The target was the fructose-specific EIIABC component of a phosphotransferase system (PTS) from a Lentisphaerota bacterium, possibly only one domain of it. The site comprised helices, strands and loops that presented hydrophobic side chains alongside several arginines. The binder was a 66-residue minibinder. All structures and binding outcomes were computational predictions, and none was measured experimentally.

Target sequence: MSKVSFTKYLTKDSIMILHGQDKKSIFDQMVARVADVAHLDRDVVSRLVWKRENMMPTGVGQGLGLPHIRVERMDEPVILVGVCANPVADYETQDGNPVRVIVFIAADDADQEGYLGLLSSVSAKMRNAALVEEILENITKPAQILKLVKD

Starting binder sequence: MTKEEFNRLYKEIDEEFDRLIKKTGGKVKKEYEKFKEEVFKYDESQKPLALQILKIFSLAFLLPND

In silico complex, binder last:
């Protein structure tokens, strides 16, 4: 597949309302869901995301976090959109704004072109400067969040 | 962000992707070119966000089999 959009892999179950105010608690919730959906060992997913995060935190600013991992023998990508009920105080960002929306990307280790295509499609969606706030305004409406992200 | 700051940061990130293109035998070049194009579509007020996204993603390939 020469063109891959991350929205292809989103369903209603991809939207998570996340609870807690610390990065570990937030990541534990998303790691558990990724591991469950992809039939992976939860400890493996956890180690991969923290290895990535320790290189350079994935809080990009304007409320957005973009954790991303490559996993061996993953049949298809798992993409989650986490919406934080509370600001995540220790999720380091470049602009000092707390992370409120997280797009978690997990993809097969061997598909480098597909992986970069997924990341690029997230970047294209994030050009909408209002998207994080629109998502937050709809925190009680996961179906509406899904529609906002897919559109 | 000034035009000079943008160009400097962009060049640094572009150099990281050049290393990635070489490491992969050219496989990711097409997808990287699409990615770079998306950065230039961001409004001026959002250019710092665009660069940070690009920078974070340039590191996506430094894991895990190495």
């Amino acid at each position: 597949m020469s063109k891959v959009s991350f929205t292809k892999y989103l369903t209603k179950d991809s939207i998570m309302i996340l609870h807690g105010q610390d990065k570990k608690s937030i990541f534990d919730q998303m790691v558990a869901r990724v591991a469950d959906v992809a039939h992976l060992d939860r400890d493996v997913v956890s180690r991969l995301v923290w290895k990535r995060e320790n290189m350079m935190p994935t809080g990009v600013g304007q409320g957005l976090g973009l954790p991303h991992i490559r996993v061996e023998r993953m049949d298809e990508p798992v993409i989650l959109v986490g919406v934080c009920a509370n600001p995540v105080a220790d999720y380091e960002t470049q602009d000092g704004n707390p992370v409120r929306v997280i797009v978690f990307i997990a993809a097969d280790d061997a598909d480098q072109e597909g992986y970069l295509g997924l990341l690029s499609s997230v970047s294209a969606k994030m050009r909408n400067a209002a998207l994080v706030e629109e998502i937050l305004e709809n925190i009680t409406k996961p179906a509406q969040i899904l529609k906002l992200v897919k559109d | 962000m000034t035009k000079e700051e943008f160009n400097r940061l962009y060049k640094e990130i572009d150099e990281e992707f050049d290393r990635l293109i070489k490491k992969t035998g050219g496989k990711v070049k097409k997808e990287y070119e699409k990615f770079k194009e998306e950065v230039f579509k961001y409004d001026e007020s959002q250019k710092p966000l665009a660069l940070q996204i690009l920078k974070i993603f340039s590191l996506a390939f430094l894991l895990p089999n190495d």

The starting binder met the site mainly through its second and third helices and adjoining loops. Each design was made by editing the incumbent, the best binder so far, and was compared with it.

Design 1 introduced L49P and A60I in helix 3, where L49 had packed against target V60 and G61, and A60 against target Y115. With these edits included, the binder was predicted to fall far short of the incumbent. No reliable bound structure emerged. Proline may have disrupted the helix, or isoleucine may have crowded the target.

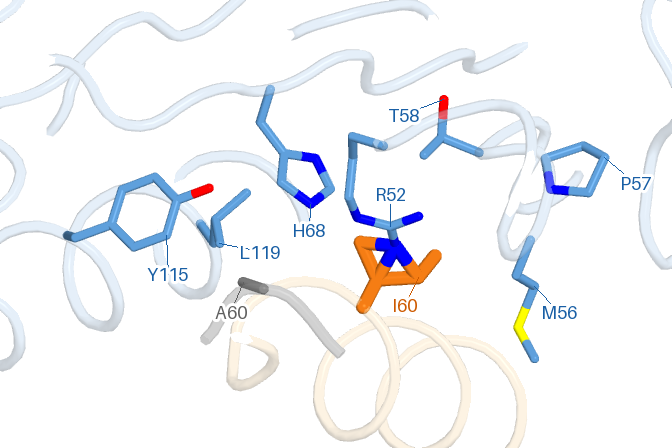
A60I near target R52, H68 and Y115, with the old side chain gray, the new one orange and target residues blue. Dashes in these pictures mark polar contacts in a single prediction; the description keeps to bonds found in a majority of the models.

Design 2 carried I53T in helix 3, replacing an isoleucine that rested on target V60, L66 and S123. The computed verdict was reduced binding. Threonine only grazed those residues, and was probably too small and polar for this largely hydrophobic patch.

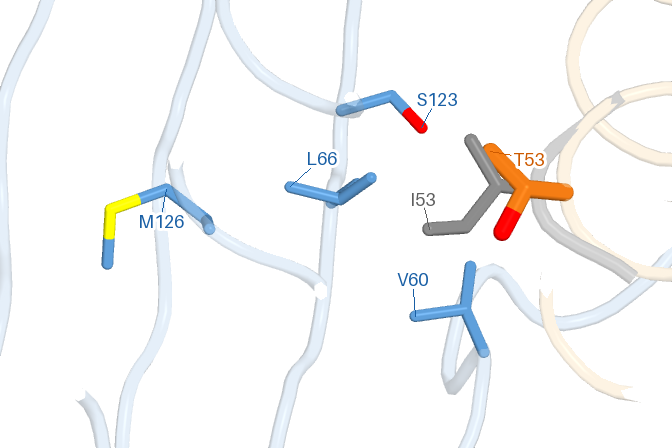
I53T with target V60, L66, S123 and M126.

Design 3 combined F35N in helix 2 with L63Q in the C-terminal loop. F35 had covered target L116, S120 and S123, and L63 had touched target K51, R52 and M55. After these edits, the binder was expected to bind more loosely. N35 hydrogen-bonded to target S120, while Q63 packed against target R52 and made a backbone hydrogen bond to R70. These bonds apparently did not repay the lost hydrophobic packing.

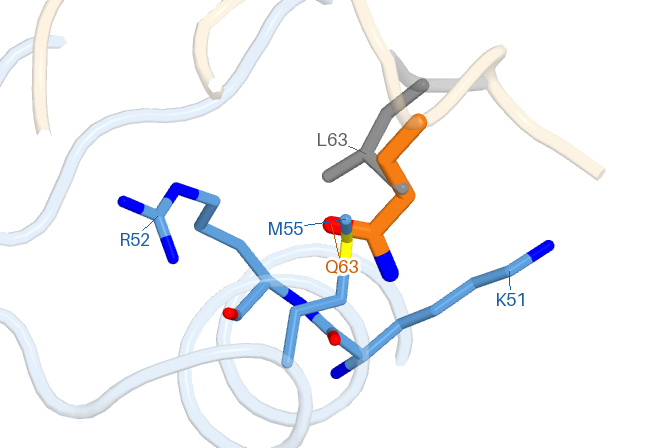
L63Q with target K51, R52 and M55.

Design 4 paired V28A in helix 2 with Y42F in the following loop. V28 had touched target Q112 and E113; Y42 had hydrogen-bonded to target S123 and packed against M126 and R127. For this pair, the prediction was tighter binding, and the design became the incumbent. A28 barely reached the target. F42 kept the ring packing without the hydrogen bonds, and binder Q46 gained a hydrogen bond to the backbone of target M126. The hydroxyl thus seemed dispensable, although neither edit could be credited individually.

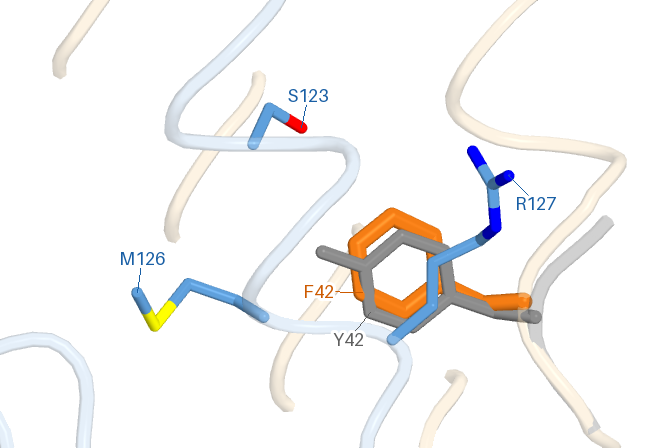
Y42F with target S123, M126 and R127.

Design 5 placed K55F and F57V in helix 3. K55 had lain against target M56, and F57 against target L66, H68 and L119. With both included, the binder was predicted to underperform the incumbent by a wide margin. F55 still touched target M56, but V57 reached only target L116 and L119. Losing the ring's contacts with the target strand plausibly mattered, though K55F may have contributed.

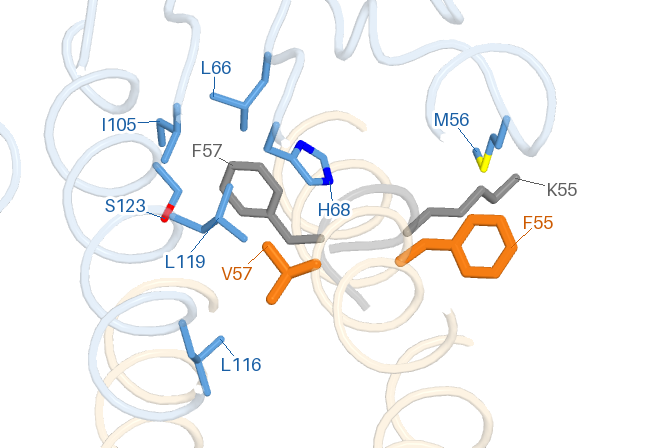
F57V and K55F with target M56, L66, H68, L116 and L119.

Design 6 made the edit T24L at a loop position with no persistent target contact. The predicted verdict was improved binding, and L24 was carried forward. Leucine only brushed target Q112, while binder E38 and L49 gained packing against target A124 and G61, respectively. Such modest changes suggested an indirect effect without establishing one.

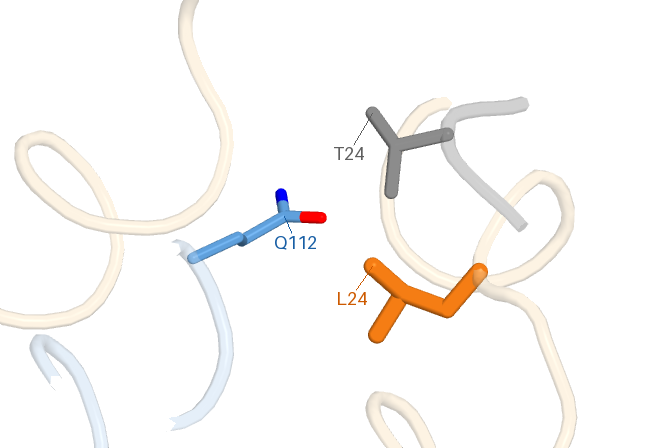
T24L near target Q112, with the old binder laid onto the new pose.

Design 7 introduced I53Y and F61Y in helix 3. I53 had contacted target V60 and L66; F61 had packed against target Q112 and L116, with a backbone hydrogen bond to Q112. After these edits, the modelled binding was far weaker. Y53 extended to target S123 and R127, whereas Y61 retained only target L116, and binder K41 lost its packing against target R127. The larger, more polar side chains may have unsettled the fit.

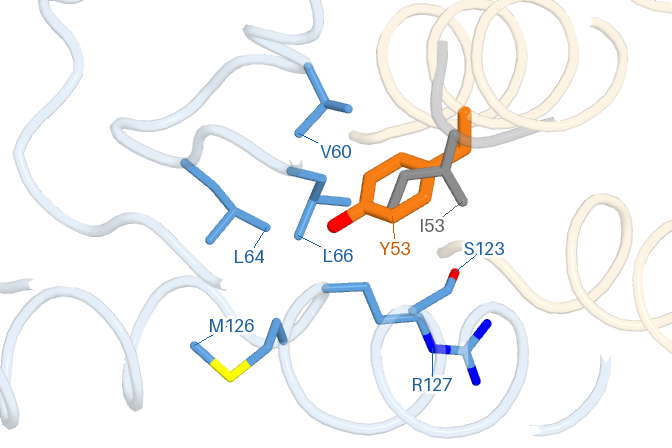
I53Y with target V60, L66, S123 and R127.

Design 8 combined L59Y in helix 3 with P64A in the C-terminal loop. L59 had packed against target M55 and M56, and P64 had grazed target R70. As for this combination, looser binding was predicted. Y59 kept both methionine contacts and A64 packed against target R70, so the contacts did not explain the decline.

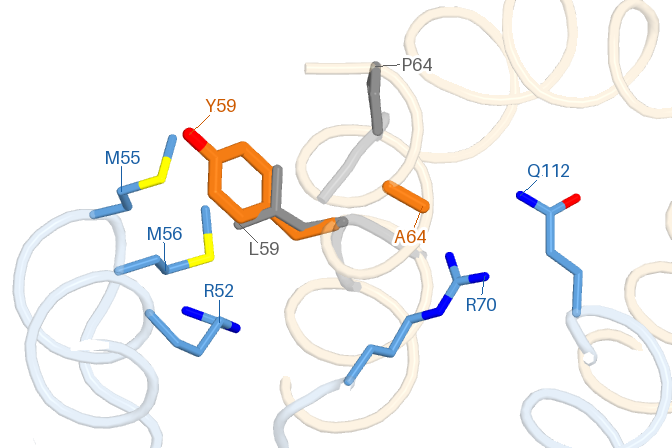
L59Y and P64A with target M55, M56 and R70.

Design 9 carried A60G, removing the methyl group that had touched target Y115. With this edit included, the binder was predicted to outbind the incumbent, and replaced it. G60 made a backbone hydrogen bond to target R70. Binder F57 gained target I105 and V122, and binder F61 gained target Y115. Although glycine usually destabilizes helices, here it probably let helix 3 settle closer to the target.

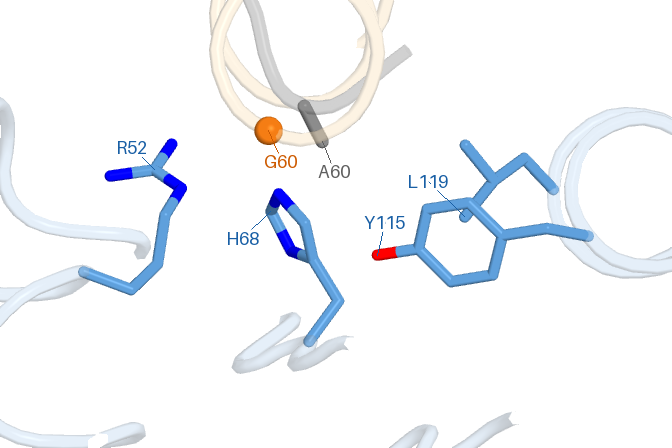
A60G with target R52, H68, Y115 and L119.

Design 10 paired G60L with F61I. G60 had provided the backbone bond to target R70, and F61 had packed against target Q112, Y115 and L116. The computed verdict was greatly reduced binding. No dependable pose was obtained. Leucine may have obstructed the close approach of helix 3, but the simultaneous loss of the aromatic ring left the cause uncertain.

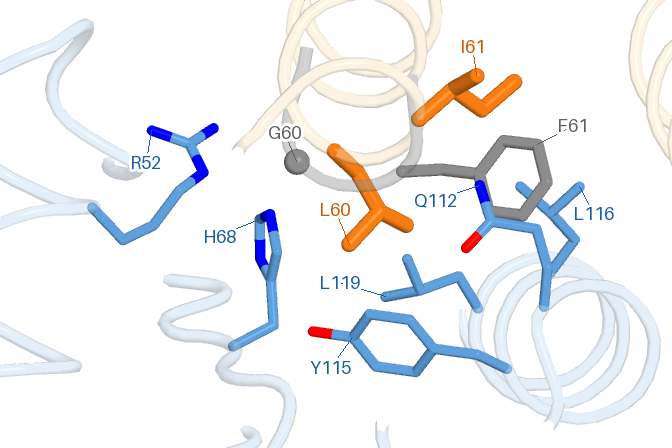
G60L and F61I with target R52, H68, Q112, Y115 and L116.

Design 11 introduced K47F and L54F in helix 3, where neither original residue had steadily touched the target. After these edits, the binder was expected to bind more tightly, and both were retained. Neither phenylalanine made steady target contact either. Binder I53 and F57 gained target S123, and binder F35 regained target L116, while the bond from binder G60 to target R70 disappeared. Altered packing within the binder was a possible explanation, though the two edits were not separated.

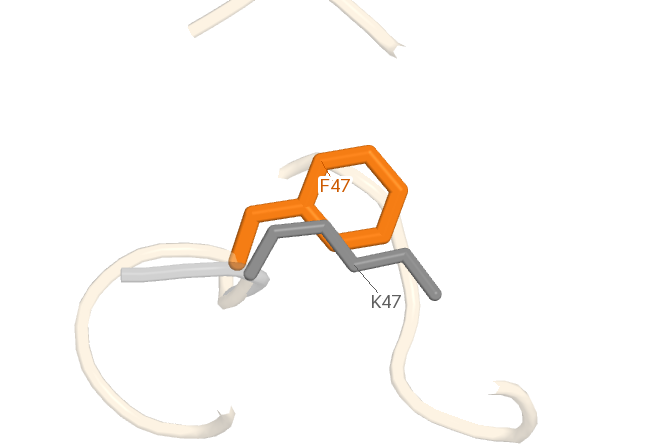
K47F, with no target residue close enough to be drawn.

Design 12 applied I53Y alone. In the incumbent, I53 packed against target V60, L66, S123 and M126. For this edit, the prediction was weaker binding. Y53 exchanged target M126 for R127, and binder E38 and K41 lost their salt bridge and packing, respectively, with that arginine. Together with I53T, this suggested that the position suited a medium-sized hydrophobic side chain.

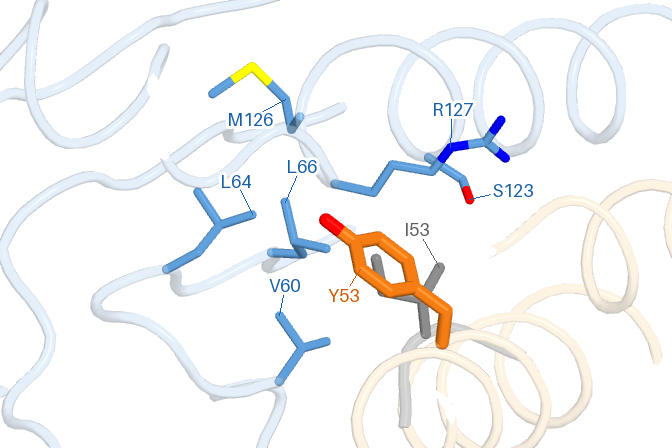
I53Y with target V60, L66, S123, M126 and R127.

Design 13 carried G60F, at a glycine that lightly touched target R52, H68, R70 and Y115. With this edit included, the binder was predicted to trail the incumbent badly. F60 packed against target H68, I69, R70, Y115 and L119 and restored the backbone bond to R70, but binder I53 and F57 lost target S123. The ring probably wedged helix 3 out of position, despite its own added contacts.

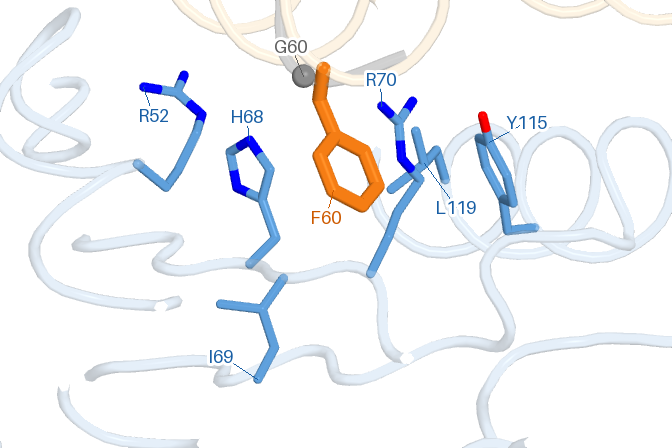
G60F with target H68, I69, R70, Y115 and L119.

Design 14 combined V39I in helix 2 with I56V in helix 3. V39 had no lasting target contact; I56 packed against target M56, T58, V60, L66 and H68 and made backbone hydrogen bonds to R52 and H68. The predicted verdict was essentially unchanged binding, so the incumbent stayed. I39 remained off the interface. V56 kept both hydrogen bonds and the packing against target T58 and V60, which apparently sufficed.

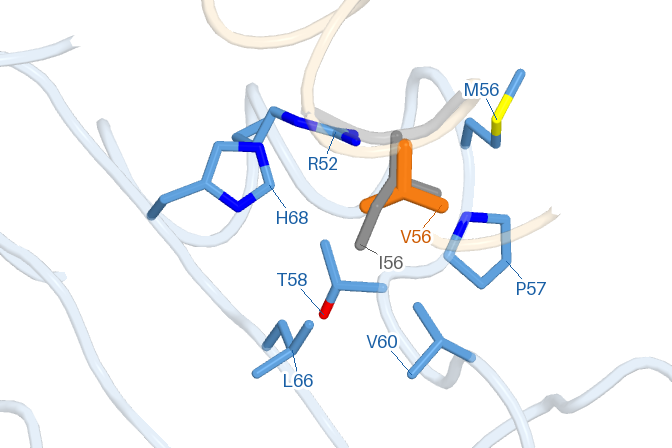
I56V with target R52, M56, T58, V60 and H68.

Design 15 applied I56V alone, shortening the same extensively packed isoleucine. After this edit, the binder was expected to bind much as before, and the incumbent was kept. Valine again lost packing against target M56, L66 and H68 while preserving the backbone bonds, suggesting that the extra carbon contributed little.

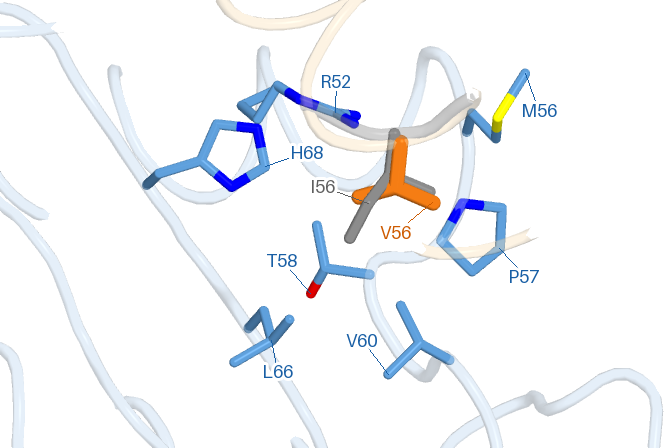
I56V with target T58, V60, L66 and H68.

Design 16 applied P64A alone, at the loop proline that grazed target R70. As for this edit, the modelled binding matched that of the incumbent, which remained. A64 only brushed target R70 and D109. This tolerance pointed to L59Y as the likelier liability in design 8, although the incumbent had since changed.

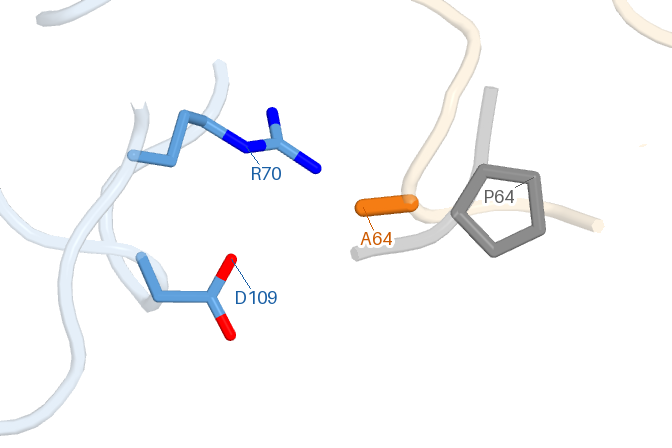
P64A with target R70 and D109.

Design 17 carried only V39I, at a valine without steady target contact. With this edit included, the binder was predicted to track the incumbent closely and did not displace it. I39 also stayed clear of the target. Binder I53 and F57 lost target S123, as in design 13, so that loss alone was unlikely to explain the G60F result.

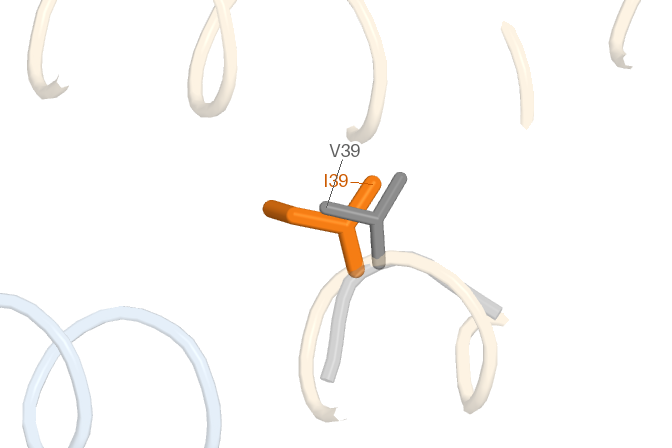
V39I, with no target residue close enough to be drawn.

Design 18 made the edit E38A in helix 2, where the glutamate had formed a salt bridge with target R127. The computed verdict was about the same binding, and the edit was not adopted. A38 scarcely touched the arginine. The bridge may have added little because water competes effectively for charged groups at an interface edge.

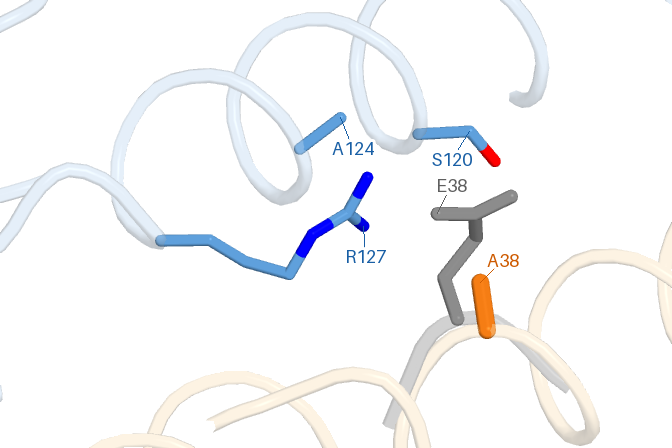
E38A with target S120, A124 and R127.

Design 19 paired G60I with L63F. G60 had lightly touched target R52, H68, R70 and Y115; L63 had packed against target M55 and made a backbone hydrogen bond to R70. After these edits, the binder was expected to bind far more loosely. I60 pressed against target R52 and H68, F63 kept target M55 but lost the hydrogen bond, and binder F57 lost target V122. The result was consistent with crowding at position 60, though L63F may have shared responsibility.

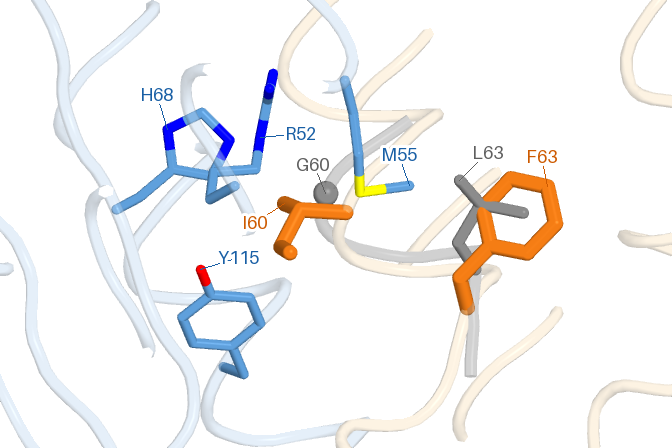
G60I and L63F with target R52, M55, H68 and Y115.

The best binder overall was design 11, which carried T24L, V28A, Y42F, K47F, L54F and A60G. It was predicted to bind far better than the starting binder, with a confidently modelled interface.

Final binder sequence: MTKEEFNRLYKEIDEEFDRLIKKLGGKAKKEYEKFKEEVFKFDESQFPLALQIFKIFSLGFLLPND

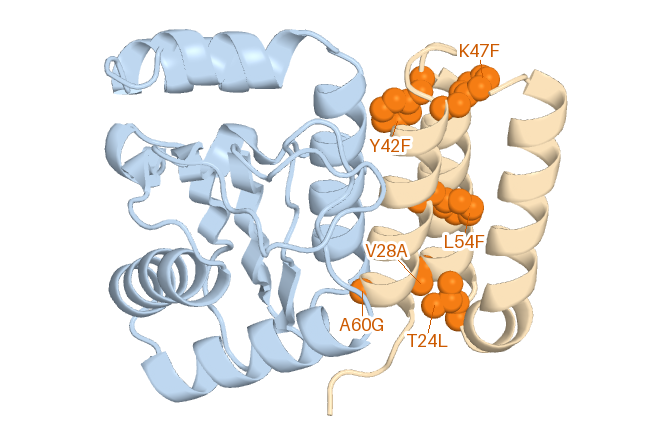
The final complex, with the target pale blue, the binder pale orange and side chains that differ from the start as orange spheres.

The predictions favored a closely seated helix 3 with hydrophobic side chains of well-matched size. Binder position 60, facing target H68 and Y115, did best as glycine, and every design with a residue larger than alanine there fared far worse. Position 53 preferred isoleucine to threonine or tyrosine against target V60, L66 and M126. Position 56 accepted isoleucine or valine, both preserving backbone bonds to target R52 and H68.

Evidence from paired edits also favored keeping binder F57 against target L66, H68 and L119, F35 and F61 against target L116, and L59 and L63 against target M55. Phenylalanine served at binder position 42 beside target M126 and R127, while the E38 salt bridge appeared optional. Binder L24 and the F47/F54 pair were favored despite little or no direct contact. Overall, the predictions argued against adding bulk where helix 3 lay closest to the target, placing proline within that helix, or trading hydrophobic packing for polar side chains.